# A nanobody against BolA-like protein 3

The binder covers a patch of BolA-like protein 3, from Symbiodiniaceae, where a helical stretch bearing both positive and negative side chains runs through a short loop into a strand. The binder is a 113-residue nanobody, with three variable loops (CDR1 to CDR3) on a framework.

Target sequence: MLALRSRLRPLGWRGFAEGGIEAAVTSKLTEALGASNCVVEDRSGGCGQSFNIQIESEKFRGQTKLKCQRMVQEVIREEIAQWHAVSIQTKVPEE

Starting binder: QVQLVESGGGLVQPGRSLRLSCAASGYDISDDIMAWYRQAPGKQRELVASIFYDGGPYYADSVKGRFTISRDNGKNTVYLQMNSLKPEDTAVYYCNVILANYWGQGTQVTVSS

Structure prediction before any mutation:
């Protein structure tokens, strides 16, 4: 493992940047919406200001795209309120 | 094309009030999250307030209780009522459409005795 010492403290200070926000938002969305798939990516180079969210949940079935967007926003309302931008893609699982 | 035009900035004394407006064109803001950010010289841009589609607001701790964000979807406009202004509020204030990532060009607010 090339980065073994770096992984305990990978790249020194990187512990914060290694998905603290991404992991927390992923867990919150997955639990609240029963997501079959949820990917949260910081697209601001680790600065925590702009995010892409792709989320797949059976709860989206039969809902309008607007409603699905609102369902995601309500779960992570406090987080999104602090971001400069977010792109949210919602999908219904294939049967 | 999308334009966000901020207005209402100016020079005021501490303790006074200003109301900022952000008028959007080319984009319907009704279903988006609107926000105000500010940037003082030599500092990073910081969130001031945001408002969700249902009118629910969020405020930075430094302005909570003094500033009020609101929206008028019929006029495609977002407002920031700034009361009890302090010198620390001096900055360029920017309007932002969070889900579409559009920014205005800013309006200057200067609070000086």
């Amino acid at each position: 493992m090339l980065a073994l010492r770096s992984r305990l403290r990978p790249l020194g200070w990187r512990g914060f940047a290694e998905g603290g926000i991404e992991a927390a938002v992923t867990s919150k969305l997955t639990e609240a919406l029963g997501a079959s798939n949820c990917v949260v990516e910081d697209r601001s180079g680790g600065c925590g200001q702009s995010f892409n969210i792709q989320i797949e949940s059976e709860k989206f079935r039969g809902q309008t795209k607007l409603k699905c967007q609102r369902m995601v926003q309500e779960v992570i309302r406090e987080e999104i309120a602090q971001w400069h931008a977010v792109s949210i893609q919602t999908k219904v699982p294939e049967e | 094309q999308v334009q966000l035009v901020e207005s209402g900035g100016g020079l005021v004394q501490p303790g006074r009030s200003l109301r900022l407006s952000c008028a959007a064109s080319g984009y319907d803001i009704s279903d988006d999250i609107m926000a105000w950010y500010r940037q003082a010289p030599g500092k990073q841009r910081e969130l001031v307030a945001s408002i969700f589609y249902d009118g629910g607001p969020y405020y930075a701790d430094s302005v909570k209780g003094r500033f009020t964000i609101s929206r008028d979807n019929g006029k495609n406009t977002v407002y920031l009522q700034m009361n009890s202004l302090k010198p620390e509020d001096t900055a360029v204030y920017y309007c932002n459409v969070i889900l579409a990532n559009y920014w205005g060009q800013g309006t200057q607010v200067t609070v000086s005795s």

Numbering runs sequentially along each chain and follows no antibody scheme. All structures and outcomes here come from computational prediction of the interface, and none is measured.

At the start, the binder's CDR1 and CDR2 face the target's helical residues, including L66, R70, Q73, E74, R77 and A81. CDR3 lies against the target's strand at A85 and V86, while framework residues Y37 and L47 meet the target between Q82 and H84. Each candidate makes substitutions in the baseline, the best binder so far.

## 1. S50A, F52L and L99F

The variant with S50A, F52L and L99F has lower predicted affinity than the baseline. In CDR2, S50 hydrogen bonds to the backbone of target A81, and F52 rests against R77 and A81. Alanine lacks the hydroxyl and leucine lacks the ring. In CDR3, phenylalanine enlarges a residue that only grazes target Q73, V86 and I88. The candidate has no reliable placement, and the three effects cannot be separated.

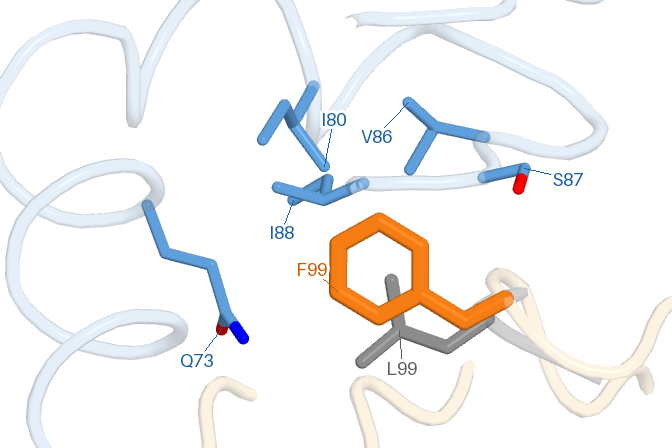
L99F, overlaid on the baseline pose near target Q73, V86 and I88, with the old side chain gray, the new one orange and target residues blue. Each close-up shows one of several predicted models, with close polar atoms joined by dashes; a bond that most other predictions lack is treated as absent in the text.

## 2. G56R

If G56R is tested, it is expected to come out behind the baseline. G56 in CDR2 just brushes target R77. Arginine brings bulk and positive charge near that positive residue and removes glycine's flexibility. Either could hurt here, but the modelled complex is too uncertain to say.

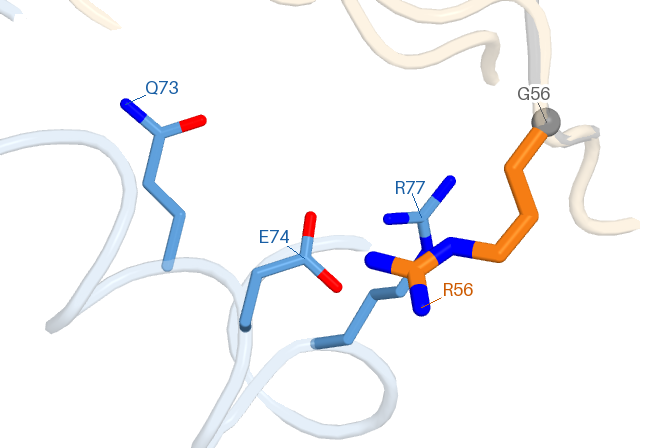
G56R, overlaid on the baseline pose beside target Q73, E74 and R77.

## 3. D31S

If you make D31S, predicted binding stays about where it is. D31 in CDR1 lies against target L66 and forms a salt bridge with R70. Serine keeps a hydrogen bond to R70, which suggests that a small polar partner is enough. The baseline keeps D31.

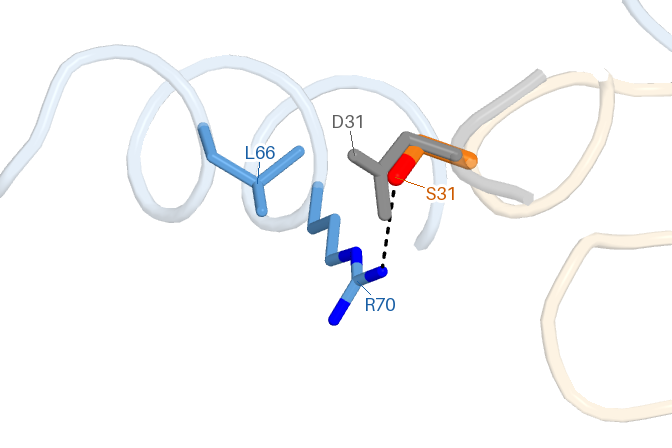
D31S with target L66 and R70.

## 4. F52L, Y53E and I98W

Predicted binding after F52L, Y53E and I98W is worse than the baseline's, with no trustworthy arrangement of the two proteins. CDR2 loses both the F52 ring and Y53, which leans on target R70 and hydrogen bonds to E74. A glutamate there might repel E74. In CDR3, I98 touches target A85 and pairs backbone to backbone with V86, and tryptophan may crowd that spot.

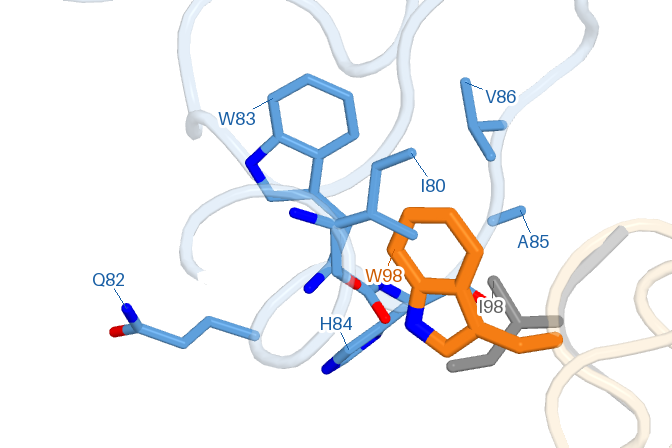
I98W, overlaid on the baseline pose near target I80, W83, A85 and V86.

## 5. D31S, D54G and I98V

In the D31S, D54G and I98V variant, the binder's modelled hold is weaker and its position uncertain. D31S is neutral alone, so suspicion falls on the other two. Glycine removes the salt bridge from CDR2's D54 to target R77, although it also removes a negative charge close to E74. Valine shortens the side chain against target A85.

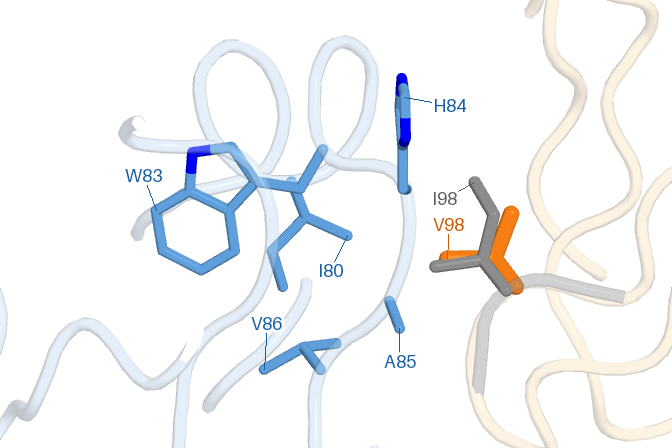
I98V, overlaid on the baseline pose near target I80, A85 and V86.

## 6. D31W, I33N and F52D

The prediction for D31W, I33N and F52D places this candidate below the baseline. Tryptophan cannot reproduce the salt bridge to target R70. The other substitutions make nonpolar contacts polar: I33 in CDR1 against target Q73, and F52 against R77 and A81. Lost packing is a plausible cause, though no dependable complex emerges to show it.

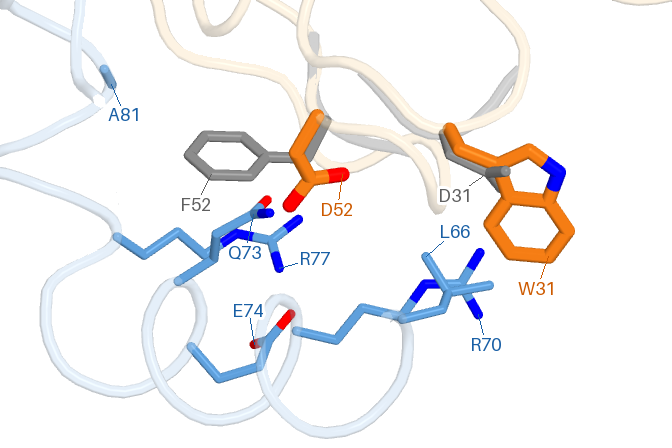
D31W and F52D, overlaid on the baseline pose along target L66, R70, R77 and A81.

## 7. N96F, I98L and L99R

With N96F, I98L and L99R, all in CDR3, computed affinity decreases. N96, which skims target H84, becomes a large nonpolar ring. Leucine shifts the branch point beside target A85, and arginine brings charge near the nonpolar V86 and I88. The binder's placement is unresolved, leaving the cause open.

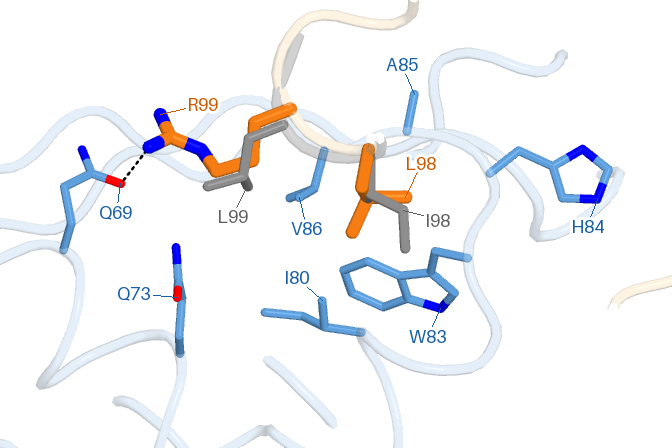
I98L and L99R near target Q73, A85 and V86.

## 8. I98M

Tested alone, I98M is predicted to trail the baseline, and the model cannot settle on how it docks. Methionine is nonpolar like isoleucine but unbranched and more flexible. Nonpolar character alone therefore seems insufficient beside target A85 and V86.

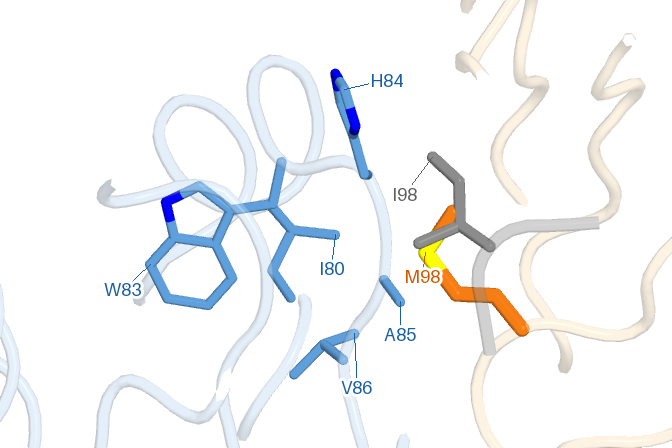
I98M near target I80, W83, A85 and V86.

## 9. D31T, I98P and N101D

Make D31T, I98P and N101D, and expected binding goes down. Proline has no backbone NH, so it could disturb the pairing with target V86. Threonine drops the charge facing target R70, while aspartate adds one where CDR3's N101 meets A85. Without a credible docked structure, none can be singled out.

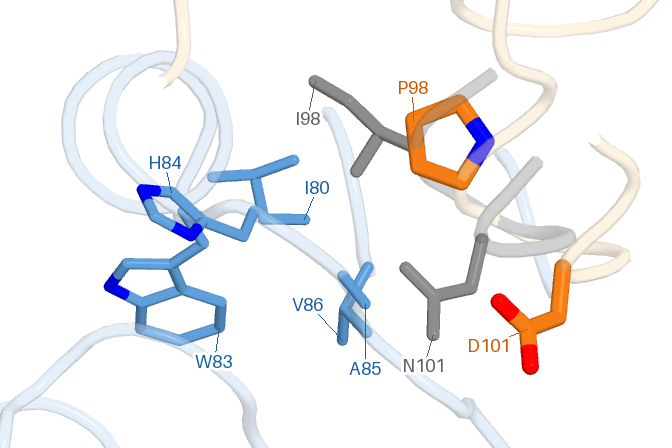
I98P and N101D near target H84, A85 and V86.

## 10. F52Y

Modelled binding after F52Y is poorer than the baseline's, and the complex is ill defined. Tyrosine adds only a hydroxyl to the ring lying against target R77 and A81. The site may lack room for that group, or a partner for it to hydrogen bond with.

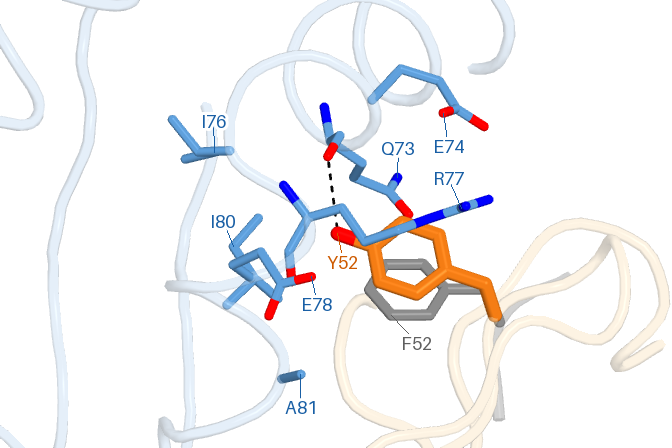
F52Y among target Q73, R77, I80 and A81.

## 11. G56R, N96H and I98K

In the G56R, N96H and I98K variant, the predicted hold on the target is far stronger. R56 forms a salt bridge with target E74 and lies along R77, despite their like charges. H96 hydrogen bonds to the backbone of target H84, which N96 only skims.

K98 trades isoleucine's contacts with target A85 and V86 for hydrogen bonds to the backbone of I80, A81 and W83. The end of a helix exposes carbonyl oxygens, and lysine's long, positively charged side chain is well suited to reach them. Since G56R alone fares worse, its new contacts probably depend on the CDR3 changes. All three substitutions enter the baseline.

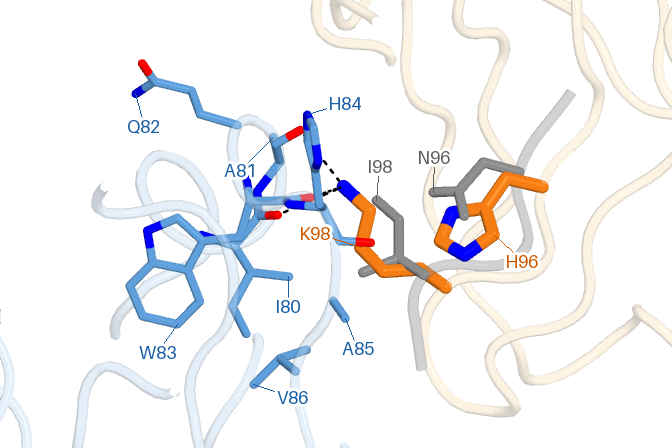
I98K and N96H with target I80, A81, W83 and H84.

## 12. R56G, Y58H and K98L

Computed against the target, R56G, Y58H and K98L fall far below the new baseline, with no convincing fit. Glycine gives up the salt bridge to target E74, and leucine has no amine for the backbone around A81. Histidine shrinks CDR2's Y58, which covers target A81 and Q82 and hydrogen bonds to Q82. Any of these losses could contribute.

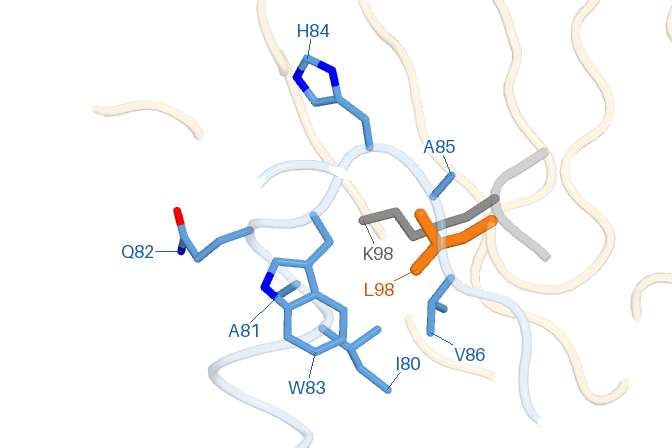
K98L near target I80, A81 and W83.

## 13. Y53A, K98Q and L99G

The variant with Y53A, K98Q and L99G shows a large drop in predicted affinity and cannot be placed reliably. Alanine removes the tyrosine spanning target R70 and E74, and glycine removes the side chain near V86. Glutamine can donate hydrogen bonds but is shorter than lysine and neutral, so it may serve the helix end less well.

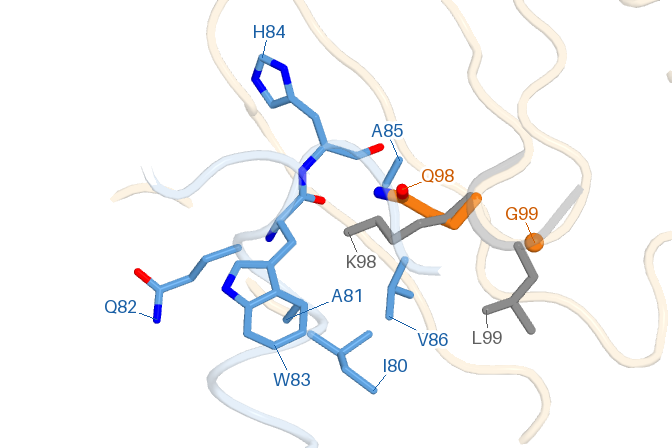
K98Q and L99G, overlaid on the baseline pose near target I80, A81, W83 and V86.

## 14. L99I

If L99I is tested, it should, by prediction, finish behind the baseline. Both side chains make only glancing contact with target Q69, Q73, V86 and I88, and binder I33 even gains a contact with target I80. The contacts do not explain the decline.

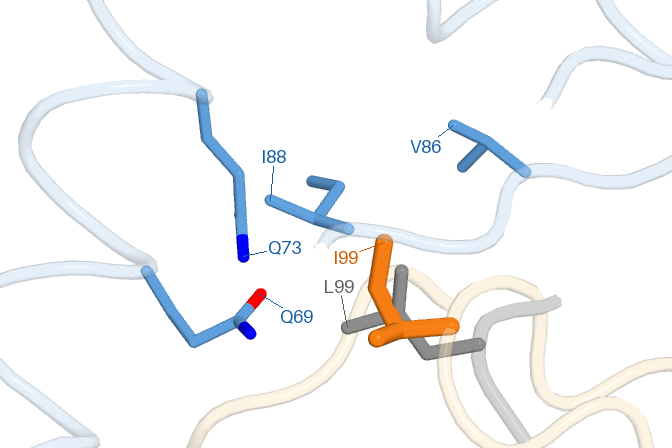
L99I with target Q69, Q73, V86 and I88.

## 15. H96N

If you make H96N, predicted binding goes up. The restored asparagine keeps the hydrogen bond to the backbone of target H84, and K98 gains the backbone pairing with V86 that I98 has at the start. The smaller residue may let CDR3 sit closer to the strand. Histidine is thus unnecessary for the gain in candidate 11, and the baseline takes N96 while keeping R56 and K98.

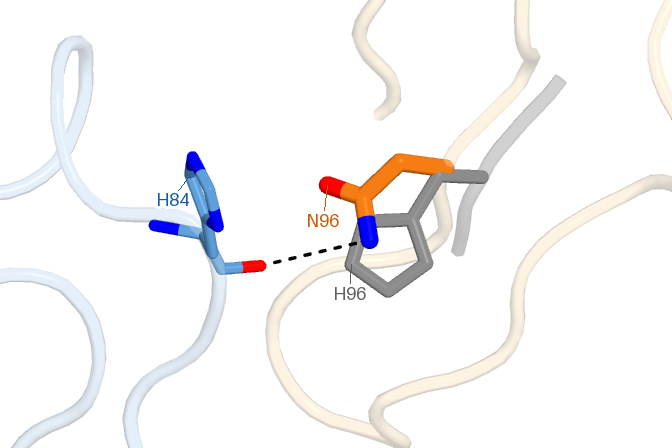
H96N beside target H84.

## 16. G55D

Expected binding after G55D is on par with the baseline's. Neither glycine nor aspartate at this CDR2 position makes lasting contact with the target, which probably explains why the added charge matters little. G55 stays.

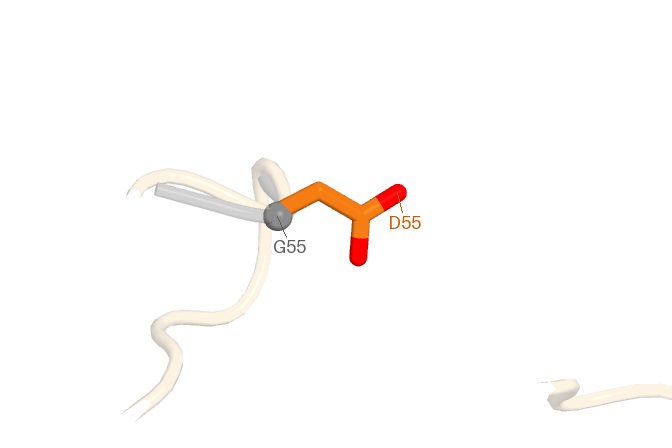
G55D, with no target residue close enough to be drawn.

## 17. Y53S

In the Y53S variant, the computed hold on the target is weaker. Serine hydrogen bonds to target R70, but gives up the ring's contact with R70 and the hydrogen bond to E74. Tyrosine's size seems to matter because it engages both residues at once. Y53 stays.

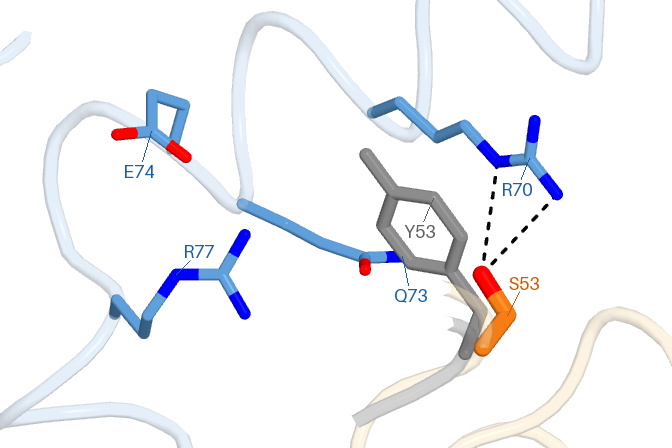
Y53S with target R70, Q73, E74 and R77.

## What this target wants from a binder

The best design overall is candidate 15, which differs from the start by G56R and I98K. It is predicted to bind far better than the start, with moderate confidence in the modelled interface.

Final binder: QVQLVESGGGLVQPGRSLRLSCAASGYDISDDIMAWYRQAPGKQRELVASIFYDGRPYYADSVKGRFTISRDNGKNTVYLQMNSLKPEDTAVYYCNVKLANYWGQGTQVTVSS

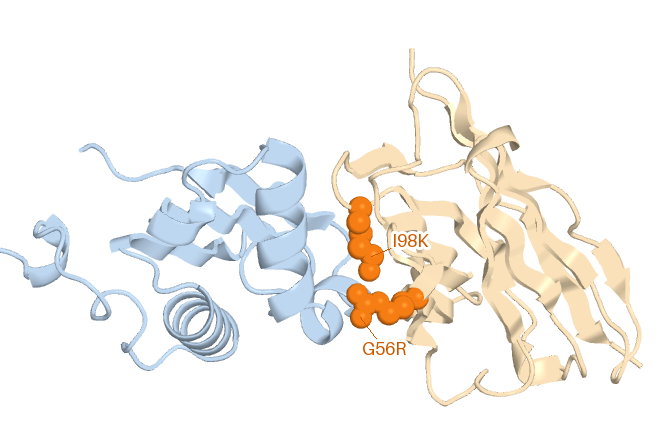
The whole final complex, with the target pale blue, the binder pale orange and the side chains that differ from the start as orange spheres.

The predictions favor lysine at binder position 98, reaching the backbone of target I80, A81 and W83 while its own backbone pairs with V86. They favor it together with arginine at 56, which bridges to target E74. Arginine alone is unfavorable and lysine is never tried alone, so the two are best kept as a pair. Nearby, asparagine is preferred to histidine at 96, and leucine to isoleucine at 99.

Along the helical stretch, the predictions favor phenylalanine at binder position 52 against target R77, I80 and A81, and tyrosine at 53 across R70 and E74. Position 31 accepts aspartate or serine as a partner for target R70, and position 55 tolerates aspartate. Binder I33, S50, D54, Y58 and N101 also contact the target, as do framework Y37, L47 and W103, but none is tested individually.

The changes to avoid, on these predictions, are adding a hydroxyl at 52, shrinking 53 to serine, and giving up the lysine at 98, although the last is seen only alongside other substitutions.